# Design review: a minibinder against SBDS

The target is the ribosome maturation protein SBDS.

Target sequence: MSIFTPTNQIRLTNVAVVRMKRAGKRFEIACYKNKVVGWRSGVEKDLDEVLQTHSVFVNVSKGQVAKKEDLISAFGTDDQTEICKQILTKGEVQVSDKERHTQLEQMFRDIATIVADKCVNPETKRPYTVILIERAMKDIHYSVKTNKSTKQQALEVIKQLKEKMKIERAHMRLRFILPVNEGKKLKEKLKPLIKVIESEDYGQQLEIVCLIDPGCFREIDELIKKETKGKGSLEVLNLKDVEEGDEKFE

Starting binder: SREEAIRRMIRRLNKEAALLVFDVDNPEAEEQTEGILAVLRAMGHPMARRTVRLVRLMMRVFG

Co-folded model of the target and the binder:
């Protein structure tokens, strides 16, 4: 059923293999790249636009065609076109080893980049380089999962790396402007939510610059709003620990 | 003054954007943040331009 050699031969270098296990045996078909999705969604209805050949293989890359007796045993028929349709619909699309390695390498780097963006060394107050994060990820033997987003995996990596090295999420730098008459008492309520107070200025208003964990931001805003009856304000300033990494080589 | 009113508005938008970054249950948070950025860009004020950069940093680091 493979009837067009010039165009089909050119496209054989871009084969999508679909694999199915049945009756303890493995069966494969050769498809054009990016056509399996269209078939499964119903957009593509012409089987000859999806299959490179109507043959069922044991191994497409070796050209090893499945035996009729195995097809009958596994599928109840020797109609290879019908078997191809079953494999197309329910089979697992394969990626090449080269494509898989390239994909995993890119995802690994993307994860490391996200971790570097979100974290700092708490002792130096400086971000880690992507290269250092990649090295740390290799040391813990982190295995990239293609079925999870790089952001989700980056958060998982941060959790694991916290157990092994000096790393934490970047802090927010805030400026509070508080009424003086309420400010000193309010400052005492804010202290447990603040990591570091960088400056205080007692003038017409109490002005405080500080660093916080981002998870405390909403609680701090609500506390200021409540205790000052909306007269106090806060502002997010430069994220000092992250800003230095963001400005890297100028 | 007019300048003080502009600065207060920019600080309010700064805080509102920060709240949106942490509003994890709001499926419209990114769109609302982009709306804030559009307002800040349209103001043409130097403080507003710095705030745009800061909000984008917050989205990247804390989002």

All structures and binding effects described here are computed, and confirming them would take experiments.

## Trial 1: M47K and F62Y

The predicted outcome of M47K with F62Y is a large loss of binding. Both sit on binder helix 3, where M47 only grazes target E235 and F62 rests against the hydrophobic target residues M172, P214 and L239. The variant cannot be placed reliably on the target, so the effects of the new charge and the new hydroxyl are unknown. The starting design remains the running best.

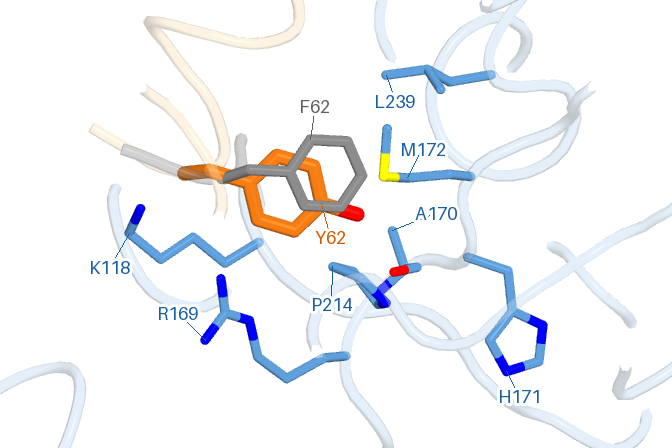
F62Y on the earlier design's pose, with the old side chain gray, the new one orange and target residues, including M172, P214 and L239, blue. The close-ups each come from a single predicted structure, whose polar contacts are dashed; the text follows the consensus of the predictions, so the two can differ.

## Trial 2: F22L and F62Y

Set against the running best, the F22L and F62Y variant is far inferior in predicted binding. Binder F22, on helix 1, shares target M172 and P214 with binder F62 and also touches target F217. Changing both rings may disturb this hydrophobic cluster, though no dependable complex emerges to show it. Neither substitution is kept.

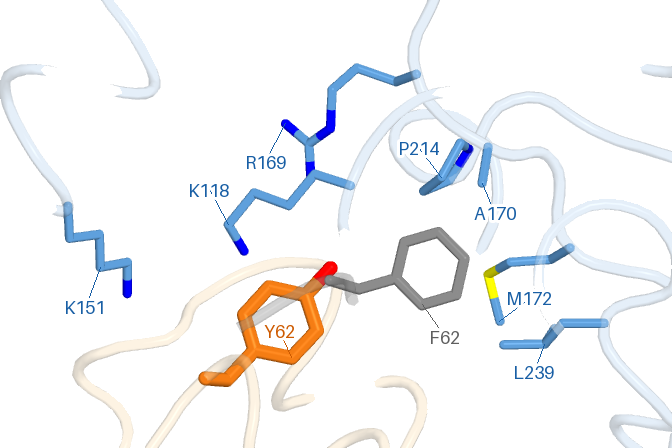
F62Y on the earlier design's pose, near target A170, M172, P214 and L239.

## Trial 3: N14D and L57F

With N14D and L57F included, the binder is expected to underperform the running best. Binder N14, on helix 1, hydrogen bonds to the backbone of target V236, while L57 on helix 3 meets target L239 and V242. Aspartate lacks the amide's hydrogen-bond donor and phenylalanine needs more room. Either could matter, but the variant's placement is uncertain, and both are dropped.

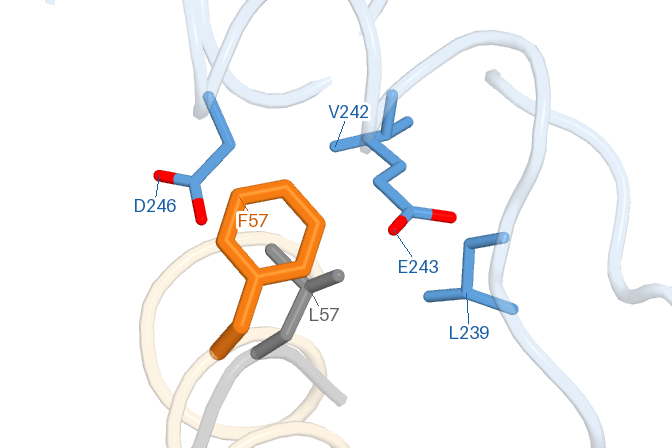
L57F on the earlier design's pose, beside target L239, V242, E243 and D246.

## Trial 4: F22Y and F62Y

The computed outcome of F22Y with F62Y is a steep loss of binding. Each substitution adds a hydroxyl to a binder ring lying against target M172 and P214. Burying a hydroxyl without a partner is generally costly, but with no trustworthy structure for the variant, that explanation is tentative. The starting design stays.

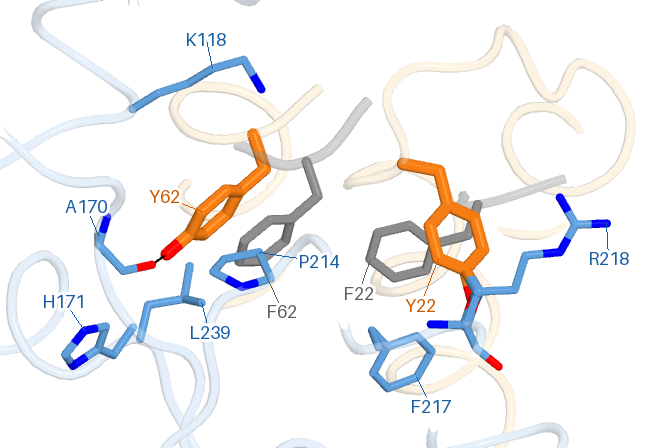
F62Y and F22Y among target A170, H171, P214, F217 and L239.

## Trial 5: M9E and F62Y

The M9E and F62Y variant proves superior to the running best in modelled binding. Binder Y62 keeps target M172 and P214, trades L239 for A170 and H171, and hydrogen bonds to the H171 backbone. Elsewhere, binder L19 gains target D221, and binder V61 loses its backbone hydrogen bond to target K118.

Position 9, on helix 1, has no lasting target contact before or after. Glutamate might help by offsetting the binder's nearby arginines, but its share of the gain is not isolated. Both substitutions are carried forward.

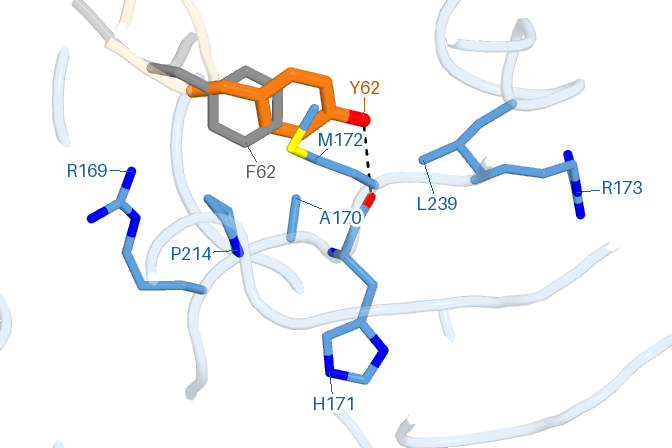
F62Y beside target A170, H171, M172 and P214.

## Trial 6: R11K and Y62F

Carrying R11K and Y62F, the binder is predicted to fall far behind the running best. Binder R11, on helix 1, forms a salt bridge with target E235 despite lying near the positive target R175. The shorter lysine may make that bridge less readily, and phenylalanine removes the hydroxyl near target H171. The new contacts cannot be resolved, and the pair is discarded.

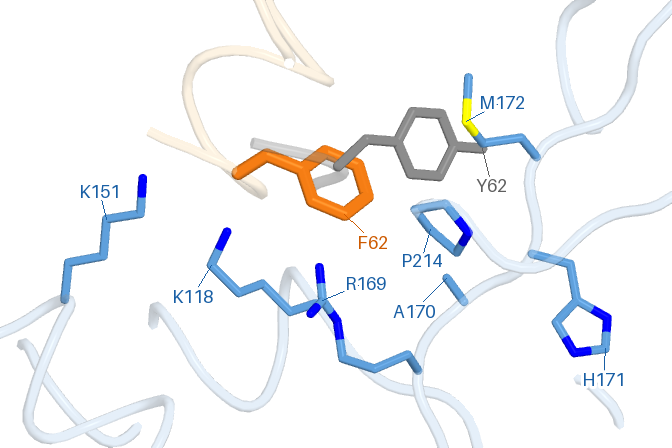
Y62F on the earlier design's pose, near target A170, H171 and M172.

## Trial 7: V61L and Y62V

The outcome of V61L with Y62V is a large predicted loss of binding. In the running best, binder V61 makes a backbone hydrogen bond to target R169, and binder Y62 spans target A170 to M172 and P214. Valine is probably too short to fill the ring's place, although the variant has no well-defined binding mode to confirm this. Neither substitution is retained.

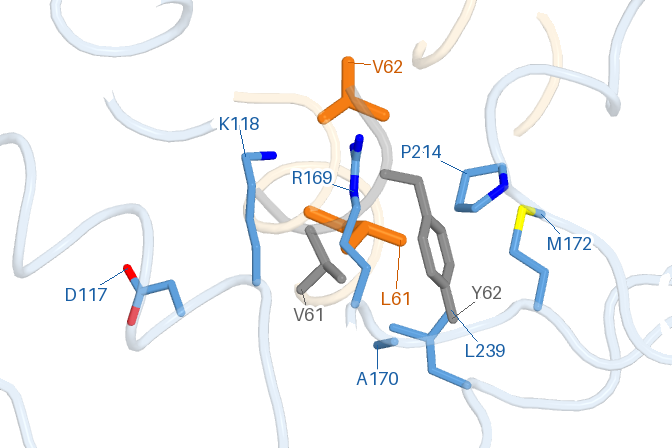
Y62V and V61L with target K118, R169, M172 and P214.

## Trial 8: N14W and K15Y

Compared with the running best, the N14W and K15Y variant is far inferior in computed binding. Binder W14 still touches target V236 but loses the hydrogen bond to its backbone. Next along helix 1, Y15 replaces the salt bridge to target D221 with hydrogen bonds to target D221 and K225.

The binder also shifts: its M47 reaches target F249, while its R11, L19 and L54 lose target E235, F217 and L237, respectively. The bulkier pair seems to cost more in fit than the new bonds return, and is not kept.

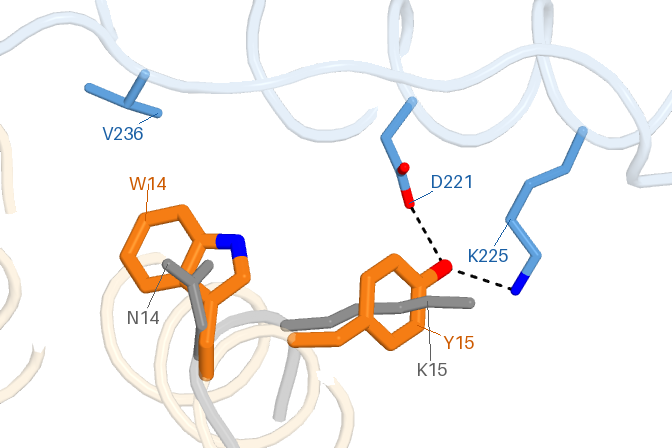
K15Y and N14W near target D221, K225 and V236, with the old binder overlaid on the new pose.

## Trial 9: T33I and Y62F

With T33I and Y62F in place, the binder is expected to outbind the running best. Binder F62 gives up target H171 and its hydrogen bond, keeps target A170, M172 and P214, and regains L239. Position 33, on helix 2, makes no persistent target contact as either residue, so the contacts do not readily explain the gain. Isoleucine may stabilize the binder's own fold. This variant, which retains M9E, becomes the running best.

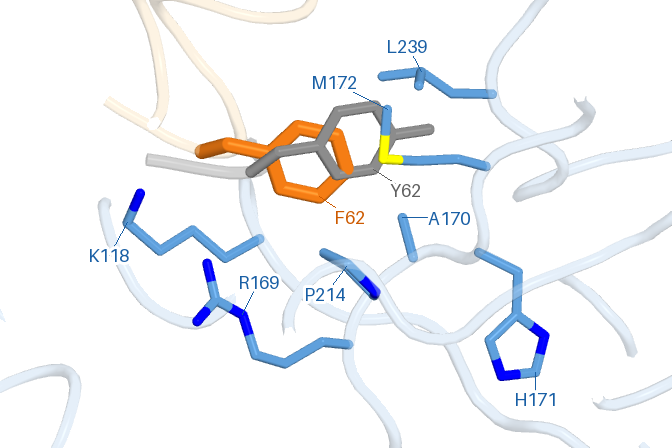
Y62F among target A170, H171, M172, P214 and L239.

## Trial 10: F22P and L54Y

The modelled outcome of F22P with L54Y is a severe loss of binding. Binder F22 covers target M172, P214 and F217, and L54 on helix 3 lies along target V236 and N238. Proline removes the aromatic ring and may distort the end of helix 1, while tyrosine may crowd the target strand. No credible complex is obtained, and the running best stands.

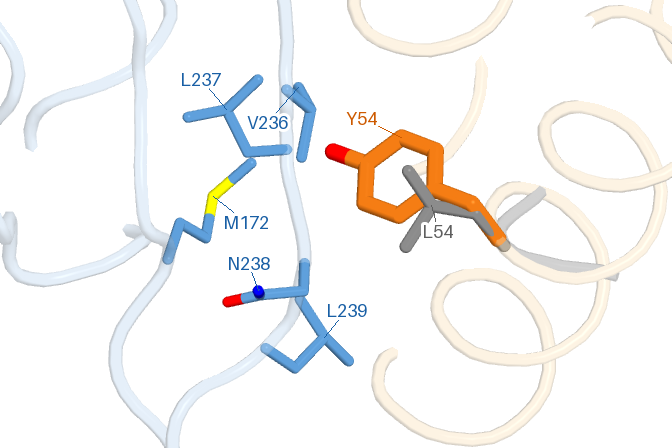
L54Y on the earlier design's pose, along target V236, L237 and N238.

## Trial 11: L19F and F62Y

The L19F and F62Y variant is inferior to the running best in predicted binding. On binder helix 1, F19 keeps target F217 but touches R218 in place of D221. Binder Y62 hydrogen bonds to the backbone of target A170 and stays against M172, P214 and L239. These contacts offer no clear reason for the loss, and an added hydrogen bond evidently guarantees no gain. Both substitutions are dropped.

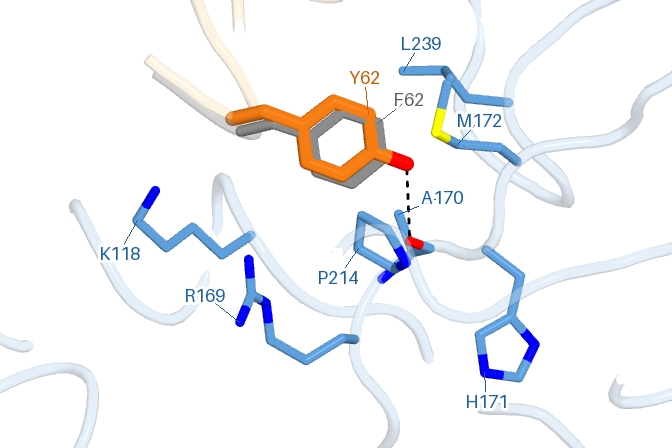
F62Y next to target A170, M172, P214 and L239.

## Trial 12: N14Y and L57I

As long as N14Y and L57I are included, the binder is predicted to trail the running best by a wide margin. Tyrosine removes the small amide through which binder N14 bonds to the backbone of target V236. Isoleucine changes the branching of binder residue 57, which rests on target L239. Either might spoil the fit, but the variant's position is unresolved. Neither is adopted.

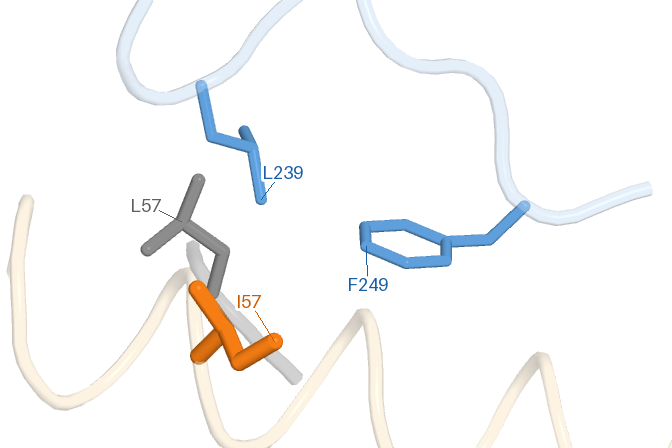
L57I beside target L239 and F249.

## Trial 13: A18L and F22L

The expected outcome of A18L with F22L is a large loss of binding. Binder A18 and F22, a turn apart on helix 1, both touch target F217. Alanine allows a close approach to that ring, which leucine may obstruct while residue 22 also loses bulk. The variant yields no reliable arrangement to check this against, and the running best is unchanged.

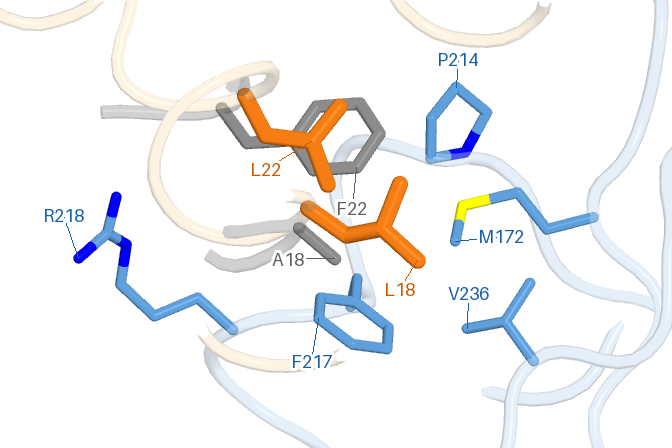
F22L and A18L near target M172, P214 and F217.

## Trial 14: A18E and F62N

Set beside the running best, the A18E and F62N variant is far inferior in modelled binding. It puts a charge where binder A18 meets target F217, and a small polar group where binder F62 meets target A170, M172, P214 and L239. Both seem poorly suited to these nonpolar surfaces, though the new contacts are uncertain. The pair is rejected.

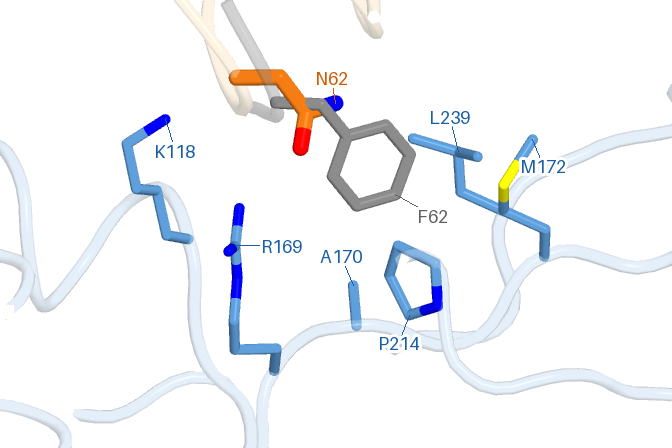
F62N on the earlier design's pose, among target A170, M172, P214 and L239.

## Trial 15: F22L and F62Y

With F22L and F62Y included, the binder is predicted to outbind the running best. Binder L22 keeps target M172 and F217 but releases P214. Binder Y62 preserves the ring's packing, including target P214, hydrogen bonds to the target A170 backbone and uses its own backbone to bond to target K118. Binder K15 gains target F217, binder L19 moves from target D221 to R218, and binder loop residue V24 reaches target L155.

Both substitutions are carried forward. The same pair fares far worse in trial 2, where M9E and T33I are absent, so its value appears to depend on residues outside the interface.

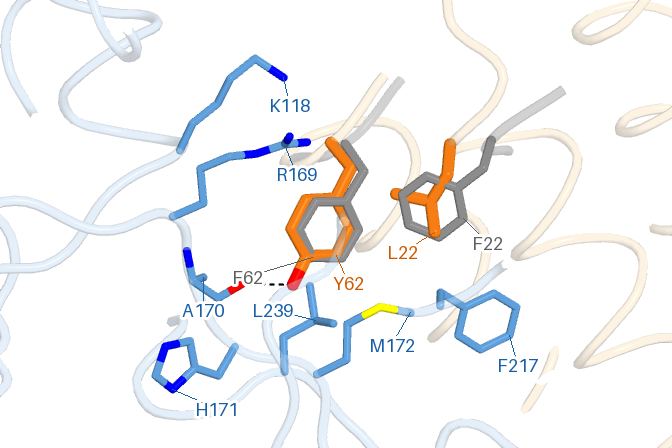
F62Y and F22L with target K118, A170, M172 and F217.

## Trial 16: K15A and L54M

The outcome of K15A with L54M is no real change in predicted binding. Binder A15 keeps target L234 but loses F217 and the D221 salt bridge, and sheds the like-charge pairing with target K225. Binder M54 holds target V236 but loses L237 and N238. Meanwhile, binder R8 gains hydrogen bonds to the backbones of target G230 and K231. These gains and losses may cancel, and the running best stays.

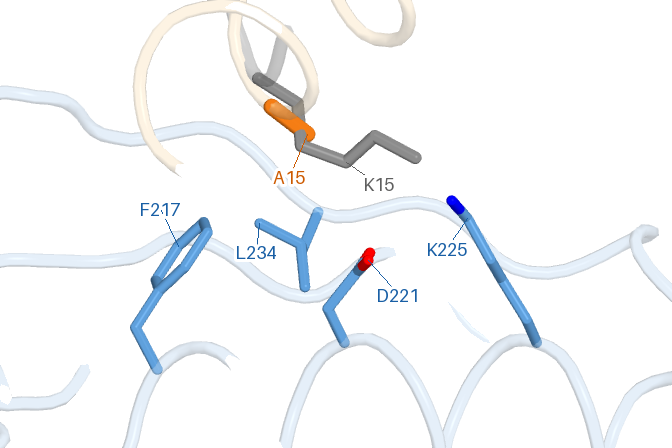
K15A near target F217, D221, K225 and L234.

## Trial 17: L22Y and M58F

Against the running best, the L22Y and M58F variant is far inferior in computed binding. Binder L22 sits against target M172 and F217, and M58 on helix 3 against target V236 and L239. Rigid aromatic rings may overfill this region, although no convincing complex is available to show it. Neither substitution is kept.

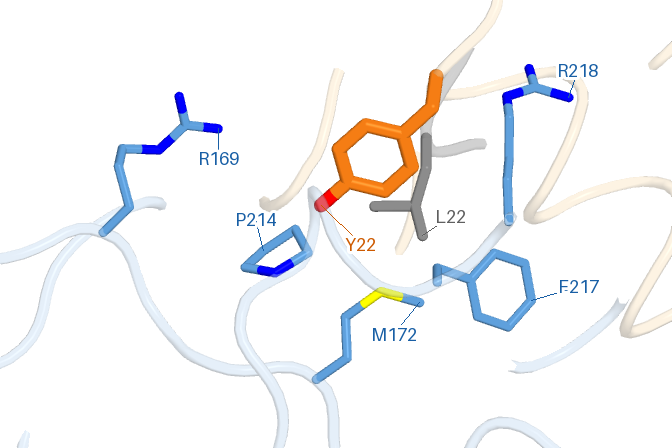
L22Y beside target M172, P214, F217 and R218.

## The resulting design

The best design overall comes from trial 15. It carries M9E, F22L, T33I and F62Y, and its predicted binding is far better than the starting design's, with a confidently modelled interface.

Final binder: SREEAIRREIRRLNKEAALLVLDVDNPEAEEQIEGILAVLRAMGHPMARRTVRLVRLMMRVYG

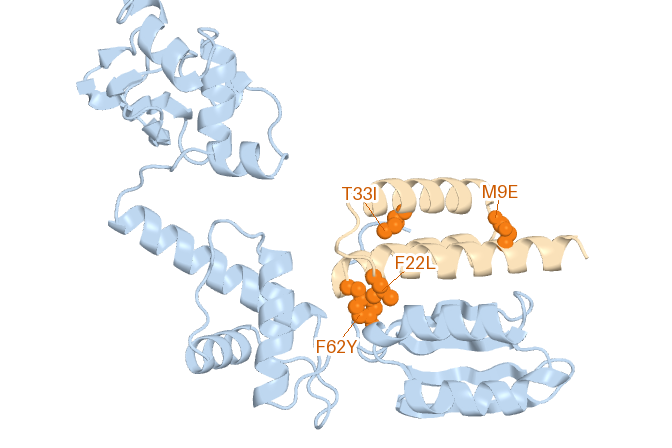
The whole final complex, with the target pale blue, the binder pale orange and side chains that differ from the start as orange spheres.

## What SBDS wants from a binder

The predictions favor hydrophobic coverage of target M172, P214, F217, V236 and L239 by binder helices 1 and 3. Binder position 62 suits an aromatic ring, either phenylalanine or a tyrosine that can bond to the target backbone at A170 or H171. Position 22 suits phenylalanine or leucine. Both choices depend on the rest of the binder, and L22 with Y62 is favored when E9 and I33 are present. Binder A18, L19, L54, L57, M58 and V61 complete the nonpolar face.

Among polar contacts, the favored designs keep binder N14 bonded to the target V236 backbone, binder R11 beside target E235, and the backbone of binder G63 bonded to target K151. The salt bridge from binder K15 to target D221 appears dispensable, at least alongside L54M.

The predictions disfavor variants with aspartate or large rings at binder position 14, larger residues at 18, proline or tyrosine at 22, aromatics at 19, 54, 57 or 58, and small side chains at 62. Each of these warnings comes from paired substitutions, so none establishes the cost of one change alone.